The starting design is an 85-residue minibinder modelled against an antibiotic biosynthesis monooxygenase from Bacteroidota.

Target sequence: MITRIWHGRTAPQHADSYLEFLLTKGTEEYRQTPGNLSIRVWRKKEADCCHFYTVTEWEDLAAVKRFCGEDHERAVYYPEDEGVLLEFEPRVKHFETYTVSKD

Starting design: EEEIEVDPEARIIRYRSGNNRGLFQVQKEADGYRLSGAFILDPDNPDAKIRLVAPLISDEDEVLEAGERAVRRRARELRREGLIQ

In silico complex, binder last:
Amino acid sequence: MITRIWHGRTAPQHADSYLEFLLTKGTEEYRQTPGNLSIRVWRKKEADCCHFYTVTEWEDLAAVKRFCGEDHERAVYYPEDEGVLLEFEPRVKHFETYTVSKD
Amino acid sequence: EEEIEVDPEARIIRYRSGNNRGLFQVQKEADGYRLSGAFILDPDNPDAKIRLVAPLISDEDEVLEAGERAVRRRARELRREGLIQ
Repeated sequence: MITRIWHGRTAPQHADSYLEFLLTKGTEEYRQTPGNLSIRVWRKKEADCCHFYTVTEWEDLAAVKRFCGEDHERAVYYPEDEGVLLEFEPRVKHFETYTVSKD
Repeated sequence: EEEIEVDPEARIIRYRSGNNRGLFQVQKEADGYRLSGAFILDPDNPDAKIRLVAPLISDEDEVLEAGERAVRRRARELRREGLIQ
């Protein structure tokens, strides 16, 4: 199982509208990609900016590549990001993921 | 004043002119590379955008330059139609 984590920042005034975008259109392609297992959005408001993370889980790397192509570490951006994101980080992080049972 | 910024690391092209914006990104397809995205006519209305899907380019090293030309051409057309500044 692979976890893919994208990070972005907005100015504080965009914190609510960008969250709404991420909860709807901004995560639509994840949901439509075979092998996507889960999607979470993390938000952290700070004085001068607001941080966002999309935290997605995937069956394997092949599933990630169905979403974003062979160069799977490159970030995916949408037109709605322009004028809202403070920077466009070119790469995203991927982690091998192992579930620990609560039982 | 019109500004077009090419970011080769993120493989995006950013467009700004007055209140108009645009963002376009390279996508890998089965037979090559394609720049696609949209001009944003009104940032407060998510439906107020005009899509651009540029021609497929086989050479990865050429897709951003060809894409920039496509963005400039489309912006010129939209400005003539009065849809952007």

The binder lays its β-strands against a stretch of target loops and a short helix. On strand 3, binder L23 sits among target Y77, Y78, P79, E82 and F88, and binder Q25 hydrogen-bonds to the backbone of target A75 and Y77. Binder I12 and R14, on strand 2, meet target F88, while binder A38 and I40, on strand 4, cover target P79. Salt bridges join binder R14 and R16 to target E82, and binder K49 to target E80. To one side, binder E9 and A10 rest on target P90, and binder R11 lies against the similarly charged target R74.

All structures and outcomes here are computational predictions, assessed at the interface, rather than measurements. Each mutant is made from the running best, initially the starting design, and compared with it.

## K49D

In the K49D mutant, the binder's hold on the target is predicted to be far weaker. The lysine on strand 5 forms a salt bridge with target E80, and with aspartate there, no reliable bound arrangement emerges. The change brings a negative charge toward an acidic residue, so repulsion is a likely cause. The starting design remains the running best.

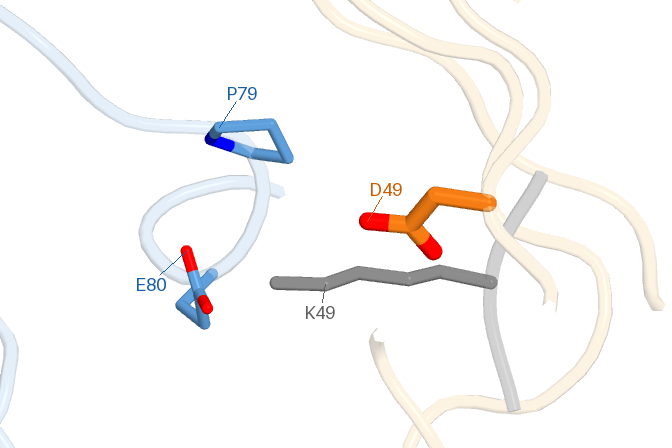
K49D beside target P79 and E80, with the old side chain in gray, the new one in orange and target residues in blue. Each close-up shows one of several predicted models, with close polar atoms joined by dashes; the description keeps to bonds found in a majority of the models.

## R16H and K49N

With R16H and K49N, the binder is expected to bind about as tightly as before, and neither change is kept. Histidine on strand 2 gives up the salt bridge to target E82. Asparagine gives up the one to target E80 and only grazes P79. Meanwhile, binder R21 picks up a bridge to target E82, which may compensate, and nearby packing shifts. The bridge at position 49 seems dispensable in this setting, suggesting that K49D suffers mainly from its added negative charge.

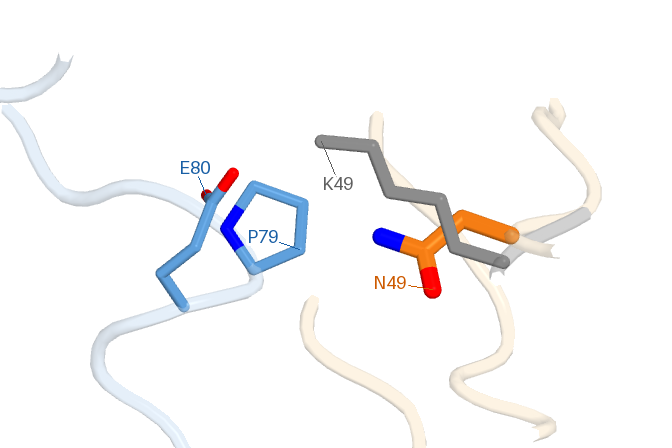
K49N with target P79 and E80.

## G22E

Carrying G22E, the modelled complex appears far less stable than the running best, and the change is dropped. Binder G22, on strand 3, makes only marginal contact with target E82, yet the mutant cannot be placed on the target with confidence. The contacts do not explain this. Glycine may allow a backbone shape or a tight fit that a larger residue disturbs.

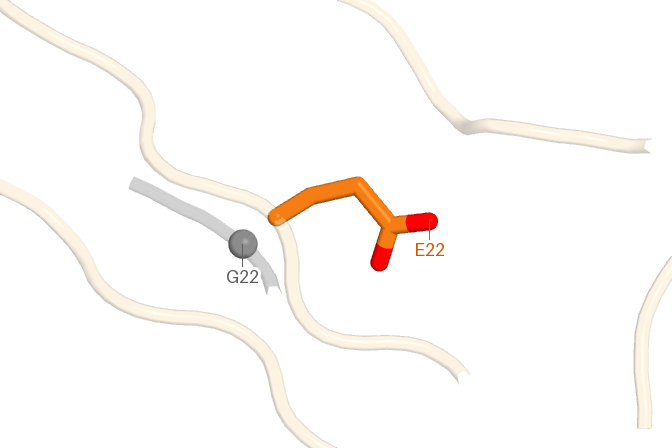
G22E, with no target residue close enough to be drawn.

## L23V

In the L23V mutant, the predicted hold on the target is much weaker, so leucine stays. Leucine reaches from strand 3 to target Y77, Y78, P79, E82 and F88, whereas the valine mutant has no well-defined binding mode. Valine is also hydrophobic, but it is shorter and branches next to the backbone, so it probably cannot fill the space between these rings.

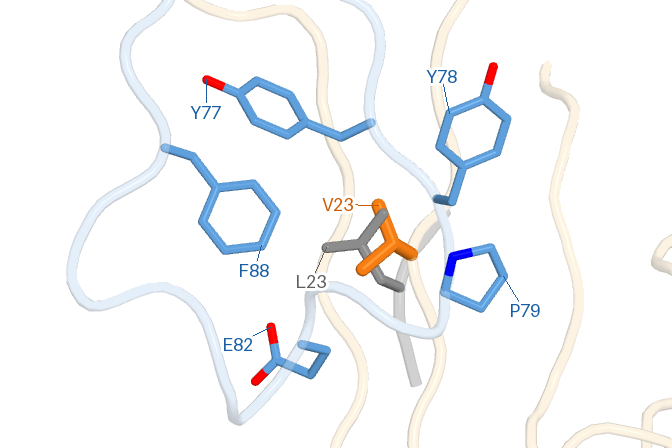
L23V among target Y77, Y78, P79, E82 and F88.

## G22V

With G22V, the binder is expected to bind far less tightly, and glycine is retained. Again, a residue that scarcely meets target E82 is replaced and the binder's placement becomes uncertain. Since an acidic and a hydrophobic side chain fare alike, the cause more plausibly lies in the binder's own geometry than in charge.

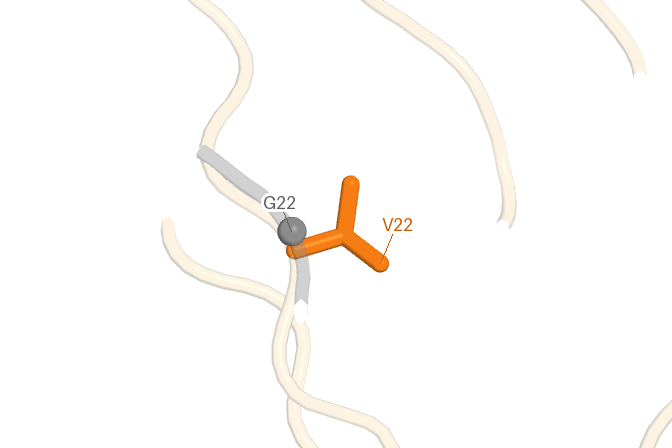
G22V, with no target residue near enough to appear.

## Q25E

Carrying Q25E, the predicted complex appears much less stable than the running best, and the change is discarded. Glutamine on strand 3 hydrogen-bonds to the backbone of target A75 and Y77; the glutamate mutant finds no convincing position. The two side chains have nearly the same shape, but glutamate is charged and lacks the amide's hydrogen-bond donor, which would make it a poor partner for a backbone carbonyl.

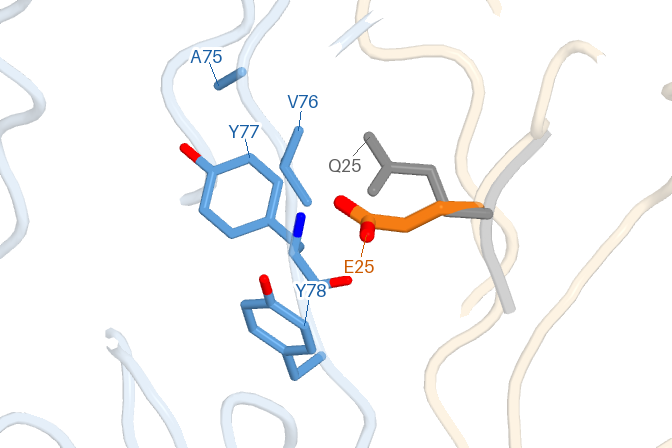
Q25E laid onto the earlier design's pose, with target A75, V76, Y77 and Y78.

## I12L

In the I12L mutant, the binder's computed hold on the target is stronger. Isoleucine on strand 2 contacts target F88, and leucine keeps that contact while also reaching Y77. Moving the branch point outward probably fits these aromatic rings better. Elsewhere, binder K28 meets target G69, binder I40 meets target E82 and binder E60 pairs with target R74, although binder R16 loses its bridge to target E82. This mutant becomes the running best.

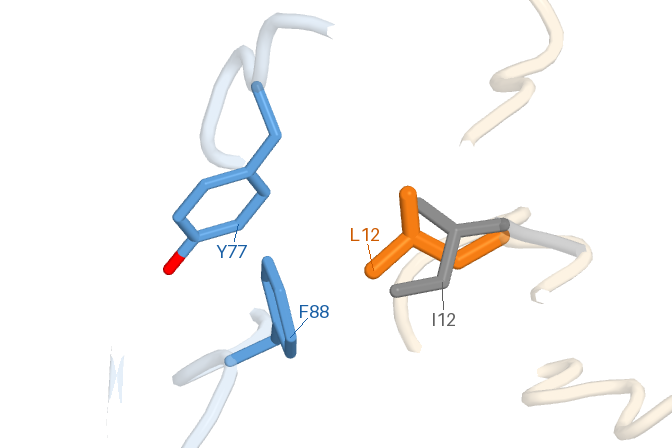
I12L with target Y77 and F88.

## L23M

With L23M, the binder is expected to bind much less tightly, and the change is not kept. Methionine touches the same target residues as leucine and adds D81, so the contacts alone do not account for the loss. Its flexible, unbranched chain may fit less snugly or cost more to hold in place. Touching more residues need not mean fitting better.

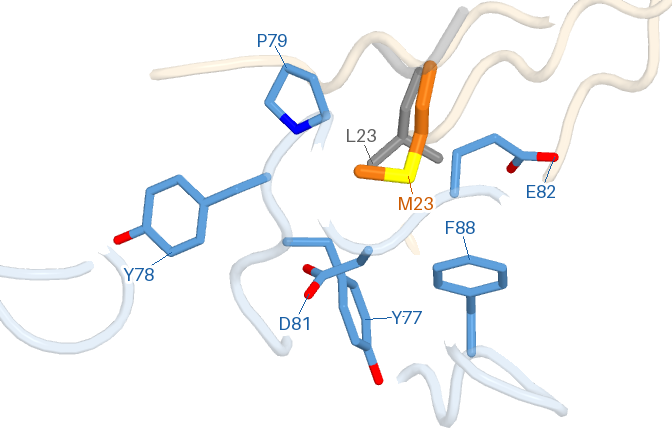
L23M among target Y77, Y78, P79, D81, E82 and F88.

## Q27R

Carrying Q27R, the modelled complex appears more stable than the running best. Glutamine at this point on strand 3 only brushes target V76 and Y77, while arginine forms a salt bridge with E29 on a target helix. Its length and positive charge seem to give an underused position a partner. Q27R is carried forward with I12L.

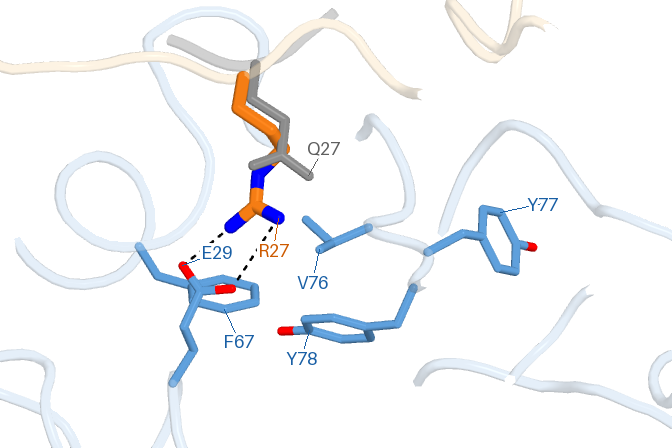
Q27R with target E29, F67, V76, Y77 and Y78.

## L23N

In the L23N mutant, the hold on the target is predicted to be far weaker, and the running best stands. Leucine's packing around target Y77, P79 and F88 gives way to a complex with no dependable arrangement. Asparagine branches much as leucine does, but its polar amide is probably costly to bury against these rings.

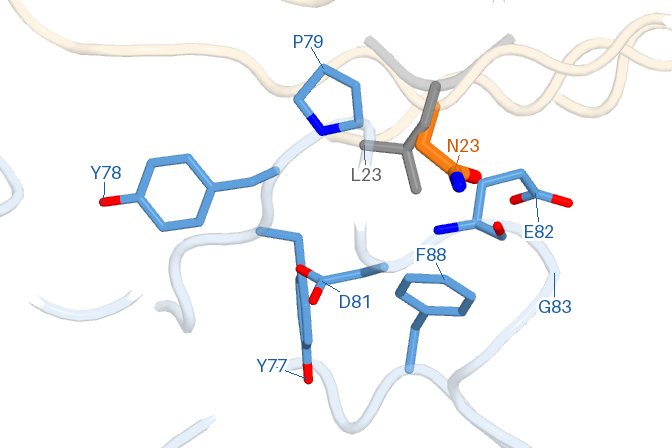
L23N laid onto the earlier design's pose, with target residues including Y77, Y78, P79, E82 and F88.

## Q25S

With Q25S, the binder is expected to bind far less tightly, so glutamine stays. The hydrogen bonds to the backbone of target A75 and Y77 disappear, along with the packing against V76, and serine is left just skimming Y77. A hydroxyl can make hydrogen bonds, but this one is probably held too close to the strand to span the gap.

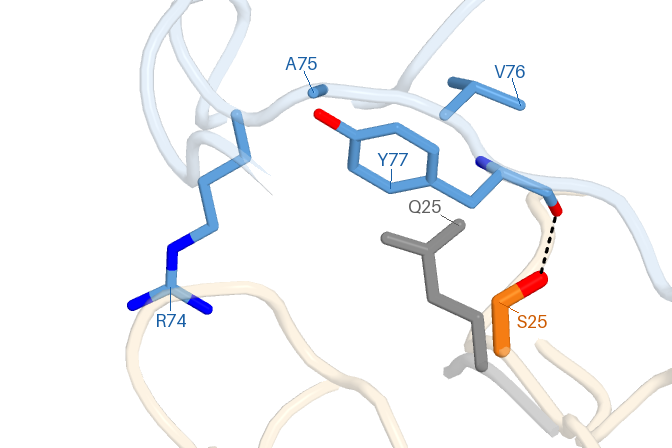
Q25S with target R74, A75, V76 and Y77.

## E9S and D47S

Carrying E9S and D47S, the predicted complex appears more stable than the running best, and both loop changes are kept. Binder S9 still rests on target P90 and gains a backbone hydrogen bond to target R74. Binder S47 gives up the aspartate's salt bridge with target K25 and hardly contacts it.

Further away, binder K28 gains a backbone-to-backbone hydrogen bond with target E70 and lies against E70 and D71. Contacts are lost between binder R21 and target E82, binder L23 and target Y77, and binder E60 and target R74. The new backbone bonds may outweigh these losses, but neither change can be credited alone.

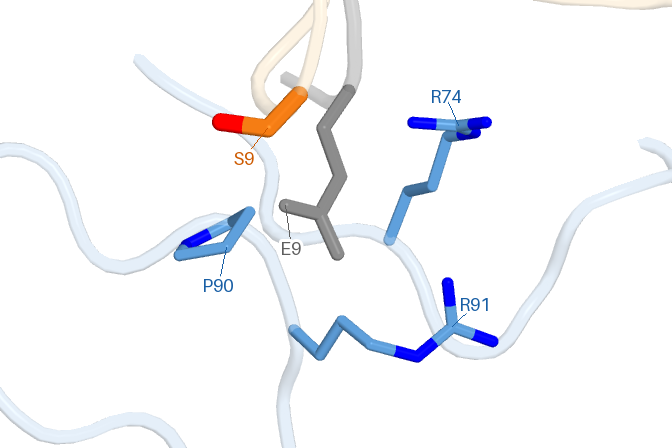
E9S with target R74, P90 and R91.

## G37L

In the G37L mutant, the binder's modelled hold is much weaker, and the change is dropped. Glycine on strand 4 has little contact with target P79, whereas leucine presses against both Y78 and P79. Binder R16 and R21 regain contact with target E82, but binder S9 loses its hydrogen bond to target R74, and binder R27 loses its bond to the backbone of target F67 and its packing against V76. The added bulk may wedge the binder away from those sites.

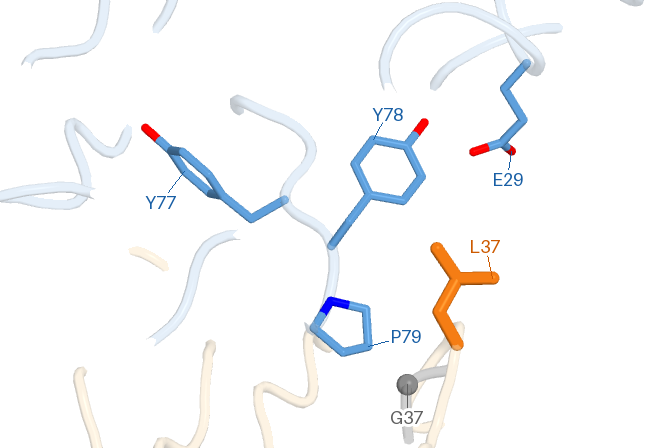
G37L with target E29, Y77, Y78 and P79.

## L12K

With L12K, the binder is expected to bind far less tightly, so leucine is retained. Leucine lies against target Y77 and F88, and the lysine mutant has no trustworthy placement. Isoleucine and leucine are both accommodated here, which suggests that this aromatic patch needs a hydrophobic partner and penalizes a buried charge.

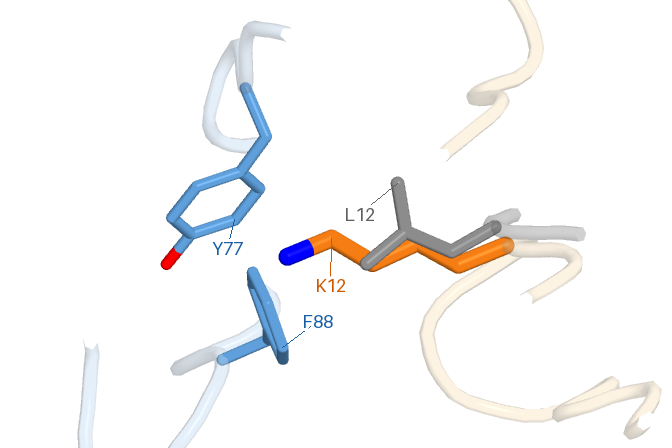
L12K laid onto the earlier design's pose, with target Y77 and F88.

## Q25Y

Carrying Q25Y, the computed complex appears far less stable than the running best, and the change is discarded. Glutamine bonds to the backbone of target A75 and Y77, while tyrosine leaves the binding mode unresolved. The rigid ring is probably too large to put its hydroxyl where the amide sits. Together with Q25E and Q25S, this points to a need for both glutamine's length and its amide.

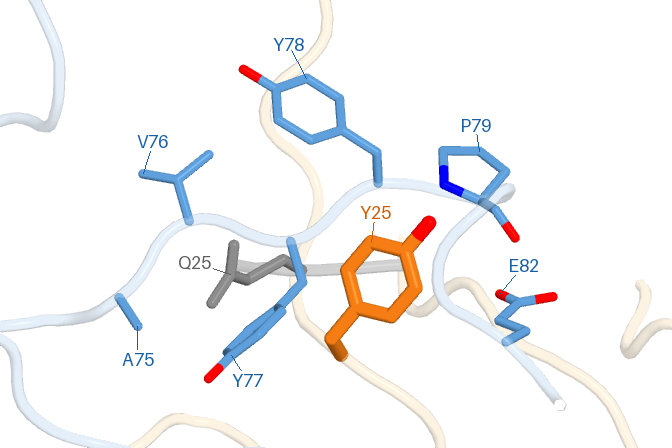
Q25Y with target A75, V76, Y77, Y78, P79 and E82.

## S47T

In the S47T mutant, the predicted hold on the target is essentially unchanged, and serine stays. Serine in this loop only grazes target K25, and threonine has no consistent target contact. Binder L23 also loses touch with target Y78, at no evident cost. Position 47 seems too peripheral for an extra methyl group to matter.

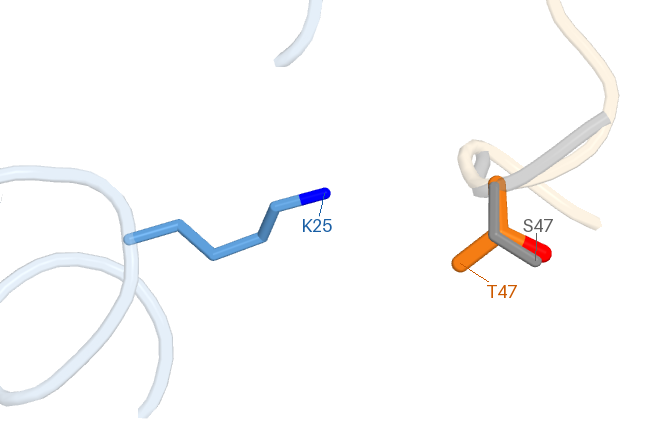
S47T with target K25.

## L23A

With L23A, the binder is expected to bind much less tightly, and the change is not kept. In the running best, leucine contacts target Y78, P79 and F88; with alanine, no clear docking emerges. A lone methyl group probably leaves a gap in the interface. Given the results for valine, methionine and asparagine, the site appears to select for shape as well as hydrophobicity.

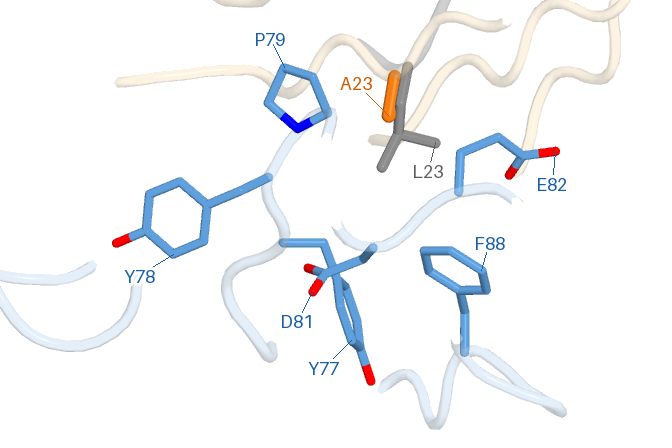
L23A among target Y77, Y78, P79, D81, E82 and F88.

## E29F

Carrying E29F in the binder, the modelled complex appears more stable than the running best. The glutamate, in the loop after strand 3, makes faint contact with target E70. Phenylalanine instead lies against target G69, while binder L23 loses its contact with target Y78. Glycine leaves the backbone accessible to a flat ring, and removing a negative charge near target E70 may also help; this mutant does not separate the two effects. E29F is carried forward.

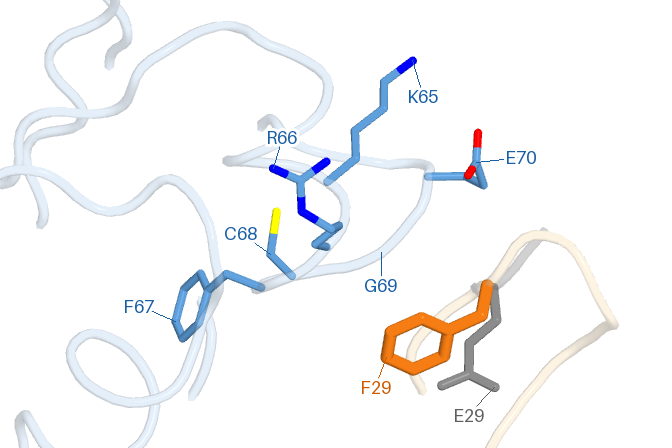
E29F with target K65, R66, F67, C68, G69 and E70.

## R14Y

In the R14Y mutant, the binder's hold is predicted to be weaker, so arginine stays. Arginine on strand 2 both lies against target F88 and forms a salt bridge with target E82. Tyrosine keeps the packing but loses the bridge, which is the likely cost. A new contact between binder F29 and target C68 does not make up the difference.

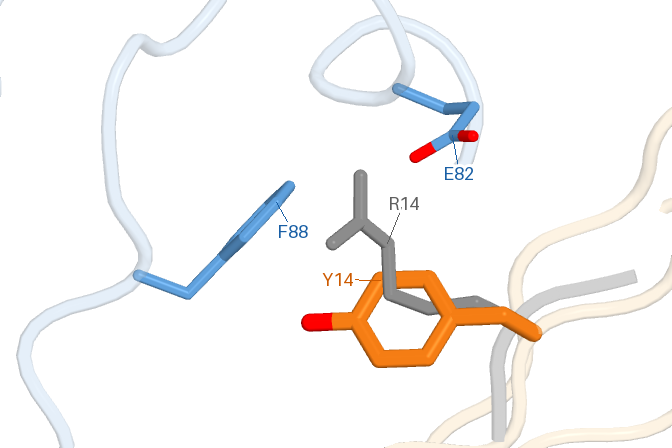
R14Y with target E82 and F88.

## The final design

The best design overall carries E9S, I12L, Q27R, E29F and D47S. It is predicted to bind far better than the starting design, and its interface is modelled with confidence.

Final design: EEEIEVDPSARLIRYRSGNNRGLFQVRKFADGYRLSGAFILDPDNPSAKIRLVAPLISDEDEVLEAGERAVRRRARELRREGLIQ

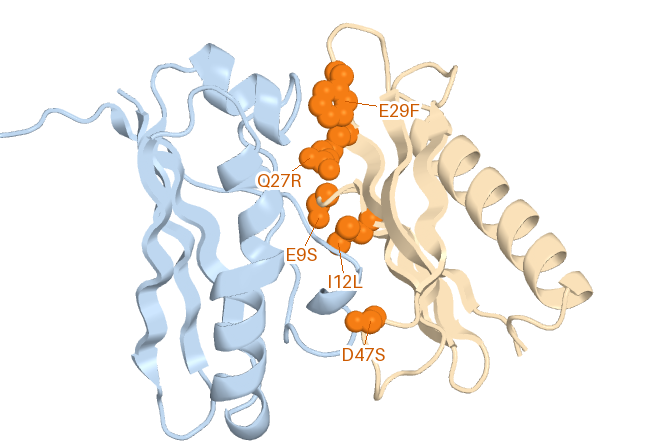
The whole final complex, with the target in pale blue, the binder in pale orange and the side chains that differ from the start as orange spheres.

## What this target wants from a binder

The predictions favor a closely fitted hydrophobic center. Leucine at binder position 23 covers target P79 and F88, and every replacement tried there fares far worse. Leucine at binder position 12 spans target Y77 and F88, with binder A38 and I40 adding cover over target P79. Beside this center, glutamine is favored at binder position 25, where its amide reaches the backbone of target A75 and Y77.

Around the center, the predictions favor long, positive side chains facing the target's acidic residues, particularly binder R14 opposite target E82 and binder R27 opposite target E29. Phenylalanine is preferred to glutamate at binder position 29, against target G69. Serines at binder positions 9 and 47 are favored as a pair, and come with backbone hydrogen bonds from binder S9 to target R74 and from binder K28 to target E70. The salt bridges of binder R16 and K49 appear less important.

The predictions argue against acidic residues at binder positions 25 and 49, lysine at position 12, a shorter or bulkier side chain at position 25, and trading the charge at position 14 for a ring. They also favor keeping glycine at binder positions 22 and 37, where the larger residues tried are costly even though the glycines themselves hardly meet the target.